Let us begin with a phenylalanine. It sits on a helix of our target, a DUF2505 domain-containing protein from Mycobacterium, and its ring lies against a tryptophan and leucines from an antibody Fv. Everything I say about structures and binding effects is computed, and none of it is measured.

Here is the target, which may be one domain of the full protein: MSRSFDVLTESPASVEQIHAAFGREDYWLARIAAGAAETTLDSLDADADGTVIVRTTQRLGRQILPGPVAKFVPGEVKIVQTETWRPDGQRQVRGRVSVSASGGLGSGHAETWLAPTNGSGSQLRAVLQV

And here is the starting Fv, with each chain numbered sequentially: VH: EVQLQQSGAEIVRSGASVKLSCAASGFGKIIFGMHWVKQRPEQGLEWIGWILPQLGGTAYAPKFQGKATMTADTSSNTAYLQLSRLTSEDTAVYFCNGIIYVPGVGLQNYWGQGTTLTVSS VL: DVLMTQTPLSLPVSLGDQASISCRSSQSLLDSYGFTYLEWYLQKPGQSPKLLIYKVSNRASGVPDRFSGSGSGTDFTLKISRVEAEDLGVYYCFQTTGDLGTFGGGTKLEIK

The predicted pose of the binder on its target:
């Protein structure tokens, strides 16, 4: 088993508020607009049971790629990211983030969960797998 | 926060070999490419080579052909630099410089903290 | 192999001055696709280098706009419009347009 640890980020918003935001398209479009360019929202699926699955694609053209990578990749690199967020019945929301790069450039993933704090806020935890 | 973690300082005898490491840590990061760079005491930066871990491509500066061997373990997000037949000329700090995809951020250019290699007679 | 010549070797300045550092390559750094892979790095004392400029003129994330890069072909320039104390250190140009990467010899930016 590789090294793992919790990464703690806190928010004044409750777990319920953040999870509800995950179900809205405008939340994801705003998040994409604030992030790296050339990203599209491919799909957002929010089930009645609270499960949210969101997929985005970022396109890295030859203009953005550094020289050594650009020489080996025939065209743009696509980065497909899938996030799955699911309530666990314990007032927490479990997440999985998967990332895949085209052109044989690799993939990664992380397990996360969103949990309440002692107050009215929330915390985001993650396990890093090496 | 250290984005690329290099292995600790080494003291190695002349004529031996050493293997240095450079590991990426963090959520869902992908190493697109890695440069290795040598810096002798009070000298400039000297490019050793690059490796594309997933694609397997490498290139070495002529001075380091036969001296340096770059490899990578994609399952552990770790790149390696092996130096053979060490001499006093190999005493230096060795840096890794990674082209790293960071989810939510994009492509980033990160440097490791450097590994000091001392070659003793 | 592409040689990179950097001038000056040492550049003493007063804070607030403009600084200009030159990098010249032994052959054109324009590739067949019209790109030039020329970067500038700053290494502060006791630290790892950090990327300032990529592809001649693009500032890396978090780099102040007082840094600018320019040039084409074989001649490239890094300018700092108003030198601050945090800008002191050694500057390197680096090219990967060729199959092999090459660093310039470095320019030490220091206070008079």
């Amino acid at each position: 088993m590789s090294r793992s640890f919790d990464v703690l980020t806190e928010s004044p918003a409750s777990v319920e508020q953040i999870h509800a935001a995950f179900g809205r398209e405008d939340y994801w479009l705003a998040r994409i607009a604030a992030g790296a360019a050339e990203t599209t929202l491919d799909s957002l699926d929010a089930d009645a049971d609270g499960t949210v699955i969101v997929r985005t694609t970022q396109r890295l053209g030859r203009q953005i790629l550094p020289g050594p990578v650009a020489k080996f990749v025939p065209g743009e690199v696509k980065i497909v990211q899938t996030e799955t967020w699911r309530p666990d019945g314990q007032r927490q929301v479990r997440g999985r983030v998967s990332v895949s790069a085209s052109g044989g450039l690799g993939s990664g993933h992380a397990e996360t969960w969103l949990a309440p704090t002692n107050g009215s806020g929330s915390q985001l935890r993650a396990v890093l797998q090496v | 926060e250290v984005q690329l973690q290099q292995s600790g300082a080494e003291i190695v005898r002349s004529g031996a070999s050493v293997k240095l490491s450079c590991a990426a840590s963090g959520f869902g990061k992908i190493i697109f490419g890695m440069h290795w760079v040598k810096q002798r005491p009070e000298q400039g930066l000297e490019w050793i080579g690059w490796i594309l871990p997933q694609l397997g491509g490498t290139a070495y500066a002529p001075k380091f052909q036969g001296k340096a061997t770059m490899t990578a373990d994609t399952s552990s997000n770790t790149a390696y630099l092996q130096l053979s037949r060490l001499t006093s000329e190999d005493t230096a700090v060795y840096f890794c410089n990674g082209i790293i995809y960071v989810p939510g951020v994009g492509l980033q250019n990160y440097w490791g903290q450097g590994t000091t290699l001392t070659v003793s007679s | 192999d592409v040689l990179m010549t950097q001038t000056p070797l040492s550049l003493p300045v007063s804070l607030g001055d403009q600084a200009s550092i030159s990098c010249r390559s032994s052959q054109s750094l324009l590739d067949s696709y019209g790109f030039t892979y020329l970067e500038w790095y700053l290494q502060k004392p006791g630290q790892s280098p950090k990327l300032l400029i990529y592809k001649v003129s693009n500032r890396a994330s978090g780099v102040p706009d007082r840094f600018s890069g320019s040039g084409s072909g074989t001649d490239f320039t890094l300018k700092i419009s108003r030198v601050e104390a945090e800008d002191l250190g050694v500057y390197y140009c680096f090219q990967t347009t060729g199959d092999l990467g090459t660093f310039g010899g470095g320019t030490k930016l220091e206070i008079k």

That phenylalanine is Phe72. The heavy-chain loops cover it and the neighbouring Pro68, along with a target loop around Leu105 and strands carrying Leu60, Ile79 and Val99. The light-chain loops meet the target between Arg62 and Lys71. We compare each mutant with the best design so far, which I call the parent.

We look first at heavy-chain Q54N, and its predicted binding is stronger than the parent's. In CDR-H2, the glutamine packs against target Leu105 and Gly106. Asparagine keeps that packing and adds a hydrogen bond to the Leu105 backbone, probably because the shorter side chain places its amide better. Light-chain Thr97 loses a backbone hydrogen bond to target Lys71, but the balance is favourable, and we carry Q54N forward.

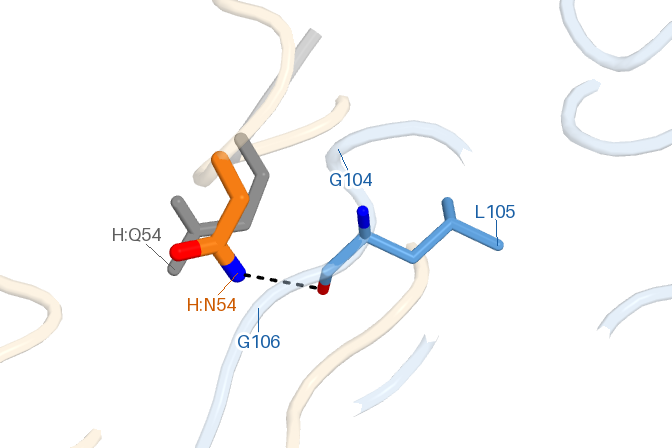
Heavy-chain Q54N beside target Gly104, Leu105 and Gly106, with the old side chain gray, the new one orange and the target blue. Here and below, any dashes link polar atoms that lie close in one sampled model; only those that persist from model to model count as bonds in the text.

When heavy-chain G104P is introduced, the modelled complex is weaker. This CDR-H3 glycine only grazes target Gly35, Ala36 and Gln81, and the proline only grazes Gln58. Such faint contacts explain little, though proline may constrain the loop while offering nothing to its polar neighbours. The parent stays.

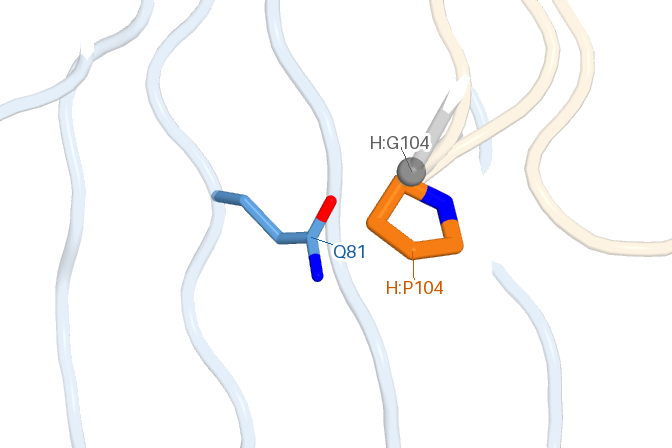
Heavy-chain G104P with target Gln81.

Heavy-chain I30G leaves the Fv a far weaker binder in the prediction. The isoleucine, in CDR-H1, rests on target Val99, Gly106 and Ser107, whereas the mutant has no reliable bound structure. Glycine removes a hydrophobic side chain and loosens the backbone, and either could be costly. We keep the isoleucine.

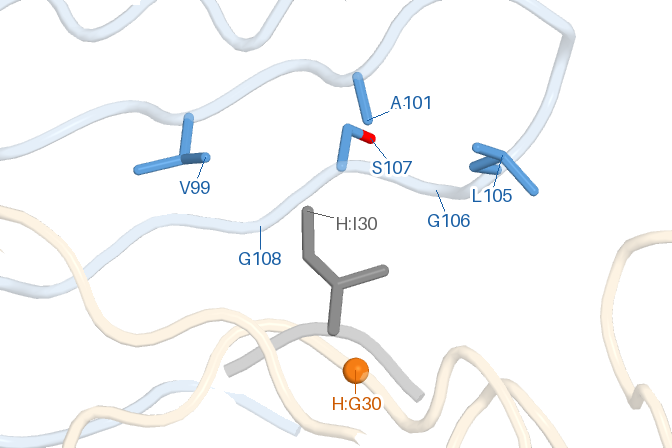
Heavy-chain I30G with target Val99, Ala101 and Leu105 through Gly108.

Now take heavy-chain H35W/N54M, whose computed binding is far weaker than the parent's. No trustworthy pose emerges. Methionine cannot reproduce the side-chain hydrogen bond of Asn54 to target Leu105, and tryptophan may be too bulky where His35, in CDR-H1, just brushes target Pro68. We cannot divide the blame, and we take neither substitution.

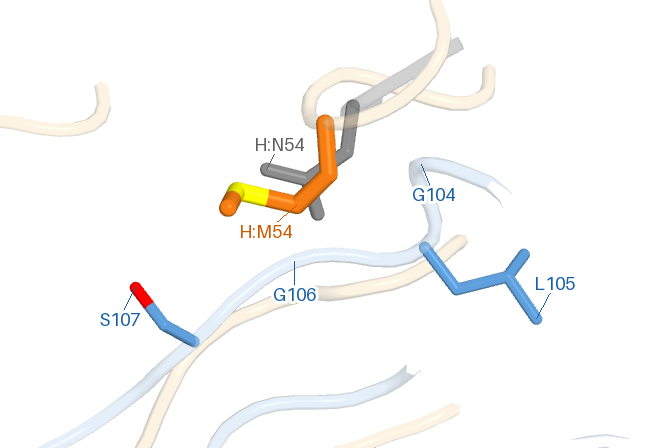
Heavy-chain N54M, laid onto the parent's pose, with target Gly104 through Ser107.

With heavy-chain G104D, the complex is predicted to be tighter. Where glycine hardly met the target, aspartate forms a salt bridge with Arg31 and a hydrogen bond to Gln81. It also comes close to the like charge of target Glu83, but the new attractions apparently outweigh that. So this position can accept a side chain, and a short acidic one suits it where proline does not. This mutant becomes the parent.

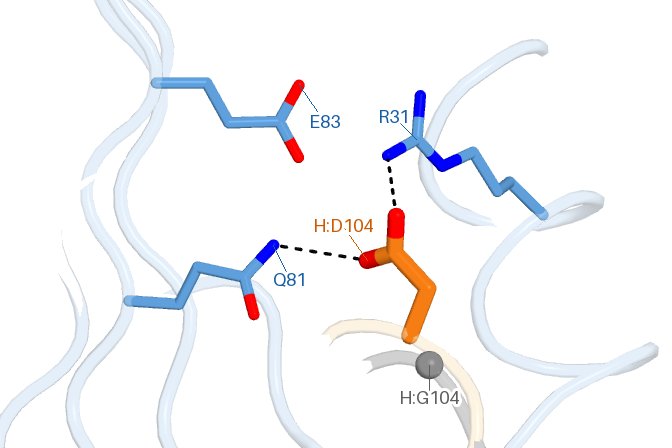
Heavy-chain G104D with target Arg31, Gln81 and Glu83.

Heavy-chain I31K together with light-chain T97V makes for a far weaker predicted binder. Ile31, in CDR-H1, scarcely reaches target Leu105, while the lysine makes a backbone-to-backbone hydrogen bond with it. In CDR-L3, valine loses the backbone hydrogen bond to target Lys71, which Thr97 makes again in the current parent.

The changes spread further. Heavy-chain Ser25 gains packing on target Phe5, and Phe27 on Gly108 and His109. But heavy-chain Phe32 leaves target Ala101, Asn54 leaves Gly106, and Asp104 loses its bond to Gln81. This suggests a shift that trades good contacts for poorer ones, though we cannot say which substitution drives it. Both are dropped.

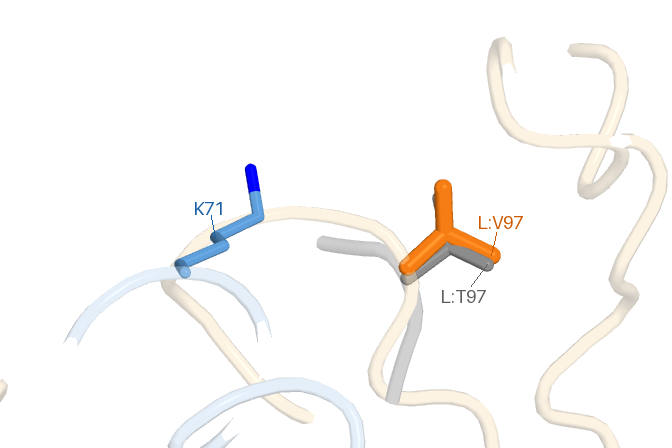
Light-chain T97V with target Lys71.

For light-chain Y37N, predicted binding is on par with the parent's. The CDR-L1 tyrosine packs on target Pro66 and Gly67, while asparagine merely skims Gly67. Light-chain Lys55 moves its hydrogen bond from the backbone of target Gln63 to that of Leu65. At target Lys71, light-chain Thr96 loses its backbone bond and Asp99 gains a salt bridge. Gains and losses seem to cancel, and the tyrosine stays.

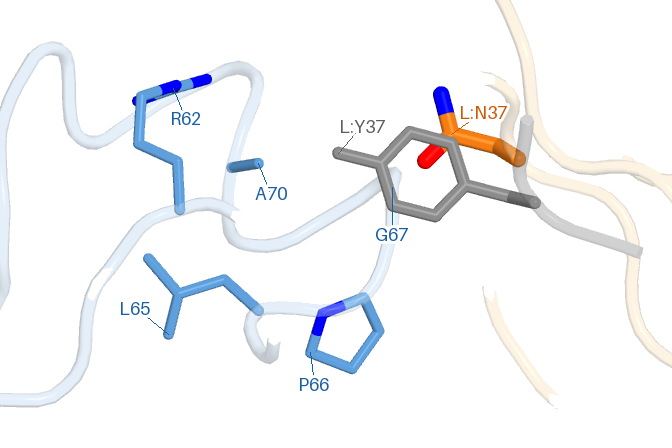
Light-chain Y37N with target Arg62, Leu65, Pro66, Gly67 and Ala70.

When we introduce heavy-chain L52I, the modelled complex is about as tight as before. Both isomers pack from CDR-H2 onto target Pro68 and Phe72, so this greasy patch appears indifferent to where the side chain branches. We stay with leucine.

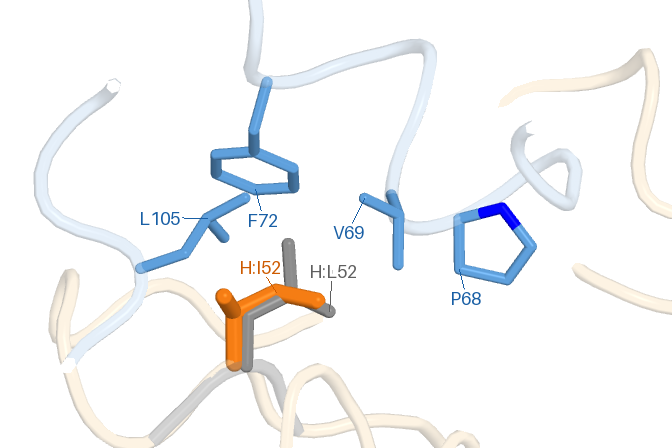
Heavy-chain L52I with target Pro68, Val69, Phe72 and Leu105.

Light-chain T96I leaves the Fv about an equally good binder, by computation. The CDR-L3 threonine lies against target Pro68 and makes a backbone hydrogen bond to Lys71. Isoleucine keeps the packing and loses the bond, which suggests that bond is dispensable. The parent is unchanged.

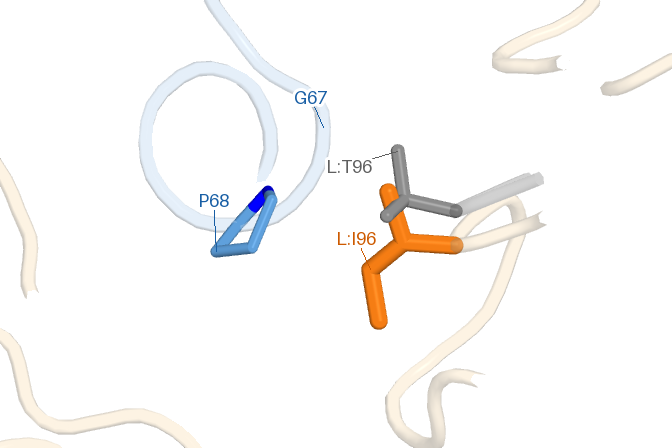
Light-chain T96I with target Gly67 and Pro68.

Next is heavy-chain Y101R/G106L, both in CDR-H3, and its expected binding is far weaker than the parent's. Tyr101 hydrogen-bonds to target Gln58 and packs against Leu60, Ile79 and Val99, while heavy-chain Gly106 only brushes target Ala36 and Gln58. The mutant cannot be placed with confidence. Arginine may put a charge among hydrophobic residues, leucine may crowd the loop, or both. Neither is kept.

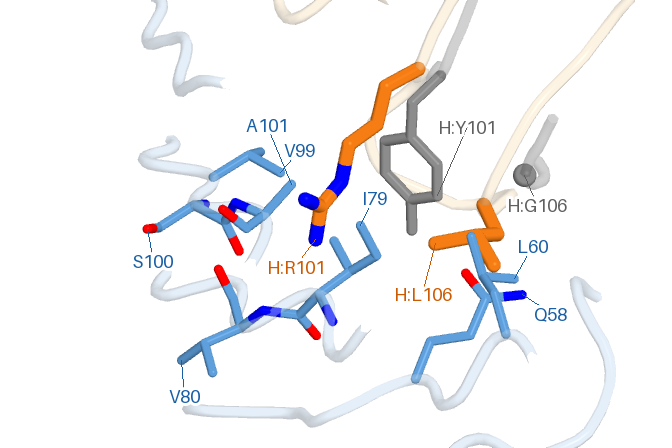
Heavy-chain Y101R/G106L, laid onto the parent's pose, with target Gln58, Leu60, Ile79, Val80 and Val99 through Ala101.

When heavy-chain G57K and light-chain F35L go in together, the predicted complex is tighter. The CDR-H2 glycine has no steady contact, but lysine reaches target Phe72, plausibly laying its hydrocarbon stem against the ring. Heavy-chain Leu52 also picks up target Val69. In CDR-L1, phenylalanine packs on target Arg62 and Gln63, and leucine retains only Gln63. It is tempting to credit the lysine, but neither substitution is tested alone. Both join the parent.

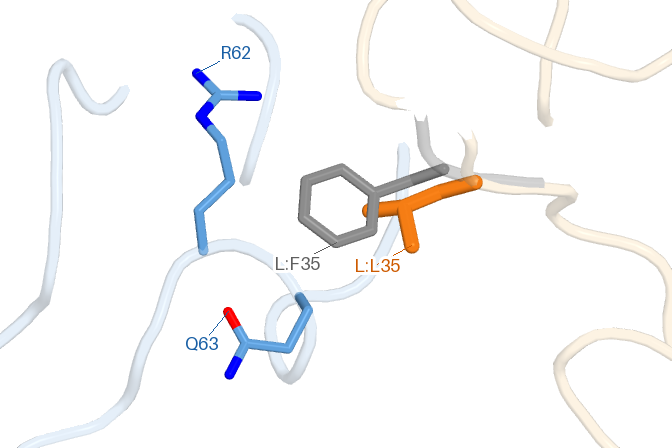
Light-chain F35L with target Arg62 and Gln63.

Heavy-chain I99F leaves predicted binding much as it is. Either side chain packs from CDR-H3 onto target Pro66, and with phenylalanine, heavy-chain Leu107 loses touch with target Leu60. The larger ring finds no new partner, and we keep isoleucine.

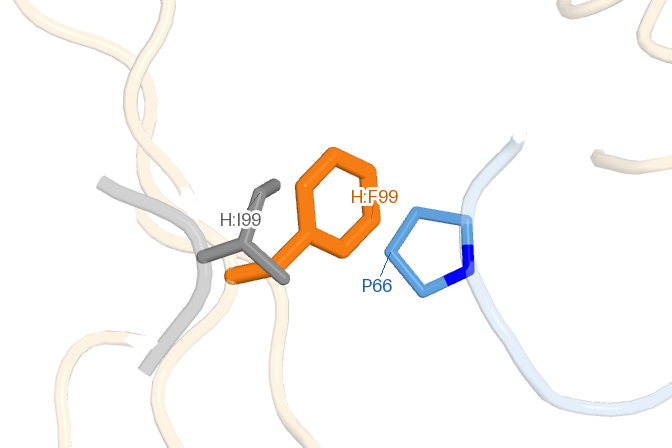
Heavy-chain I99F with target Pro66.

Turning to heavy-chain K29Q, we find computed binding level with the parent's. In CDR-H1, lysine and glutamine alike hardly reach target Ser107 and Gly108, so the charge probably matters little. Heavy-chain Tyr101 regains packing on target Leu60, and light-chain Leu35 picks up Arg62, without evident benefit. The lysine remains.

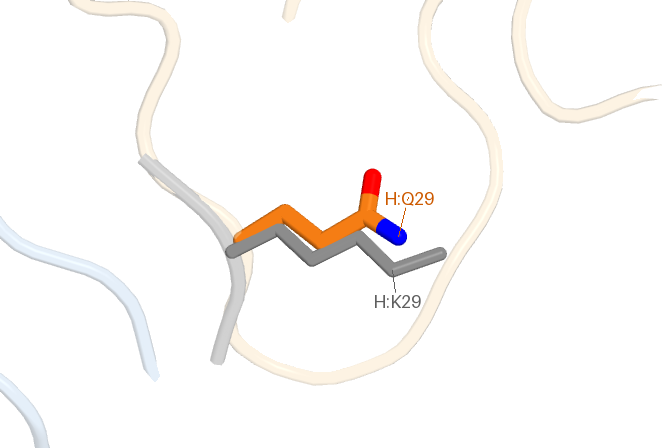
Heavy-chain K29Q, with no target residue close enough to be drawn.

With light-chain T96D, the modelled complex is about the same in strength. Like isoleucine, aspartate stays against target Pro68 and loses the backbone bond to Lys71. The Tyr101 and Leu35 contacts we just saw appear again, and light-chain Lys55 gains a hydrogen bond to the backbone of target Leu65. Polar, greasy and acidic side chains all seem acceptable here, and we keep threonine.

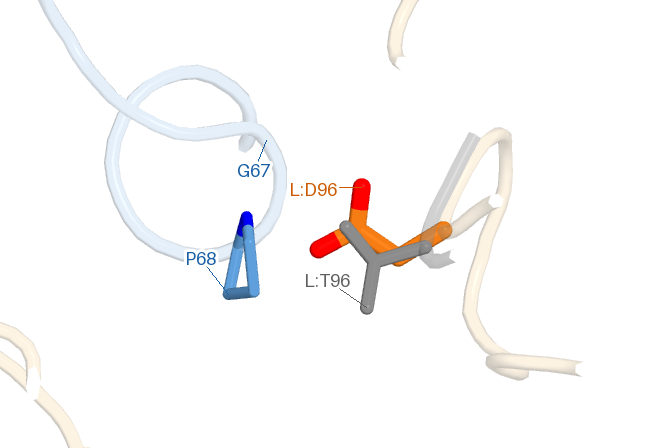
Light-chain T96D with target Gly67 and Pro68.

Heavy-chain F32Y with light-chain Y37I leaves the Fv a far weaker predicted binder, with no dependable pose. In the parent, Phe32 packs from CDR-H1 on target Ala101 and Leu105, and Tyr37 on Pro66 and Gly67. Since asparagine is tolerated in place of Tyr37, I suspect the hydroxyl added to Phe32 in its hydrophobic surroundings. But the branched isoleucine could cause trouble of its own, so the question stays open. Both are set aside.

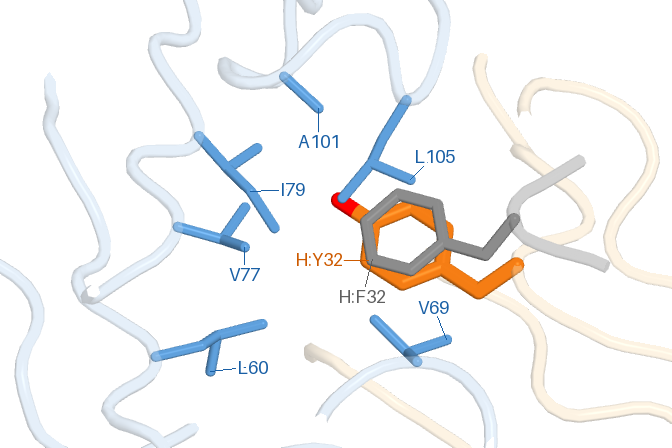
Heavy-chain F32Y with target Leu60, Val69, Val77, Ile79, Ala101 and Leu105.

Our best design, then, carries heavy-chain Q54N/G57K/G104D and light-chain F35L. Its modelled interface is confident, and it is predicted to bind far better than the starting Fv.

Here is its sequence: VH: EVQLQQSGAEIVRSGASVKLSCAASGFGKIIFGMHWVKQRPEQGLEWIGWILPNLGKTAYAPKFQGKATMTADTSSNTAYLQLSRLTSEDTAVYFCNGIIYVPDVGLQNYWGQGTTLTVSS VL: DVLMTQTPLSLPVSLGDQASISCRSSQSLLDSYGLTYLEWYLQKPGQSPKLLIYKVSNRASGVPDRFSGSGSGTDFTLKISRVEAEDLGVYYCFQTTGDLGTFGGGTKLEIK

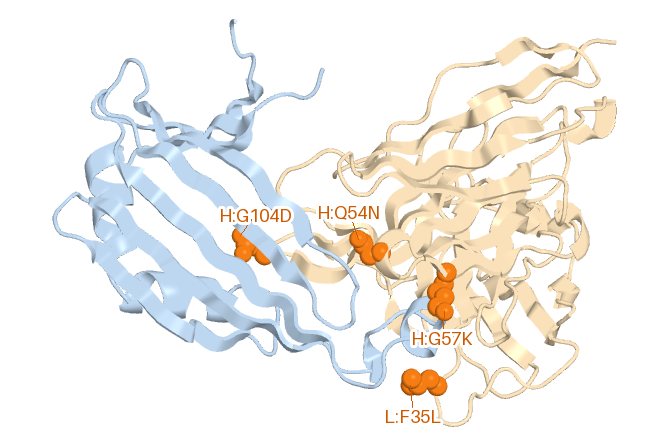
The whole final complex, with the target pale blue, the binder pale orange and the side chains that differ from the start as orange spheres.

So what does this target want? The predictions favour a hydrophobic core supplied by the heavy-chain loops: Ile30 against target Val99, Phe32 against Ala101 and Leu105, and Tyr101 across Ile79 and Val99, hydrogen-bonded to Gln58. Over target Pro68 and Phe72, the best design places heavy-chain Trp50 and Leu52, where isoleucine also serves. Lys57 extends that cover, with its benefit seen only alongside light-chain Leu35.

Around this core, the predictions favour short polar side chains with definite partners: heavy-chain Asn54 for the backbone of target Leu105, and heavy-chain Asp104 for Arg31 and Gln81. There is some latitude at heavy-chain positions 29 and 99 and light-chain positions 37 and 96.

They argue against glycine at heavy-chain position 30 and proline at 104. With less certainty, because these substitutions come only in pairs, they also warn against adding charge or polarity at heavy-chain 31, 32 and 101, adding bulk at 35 and 106, or giving up the amide at 54.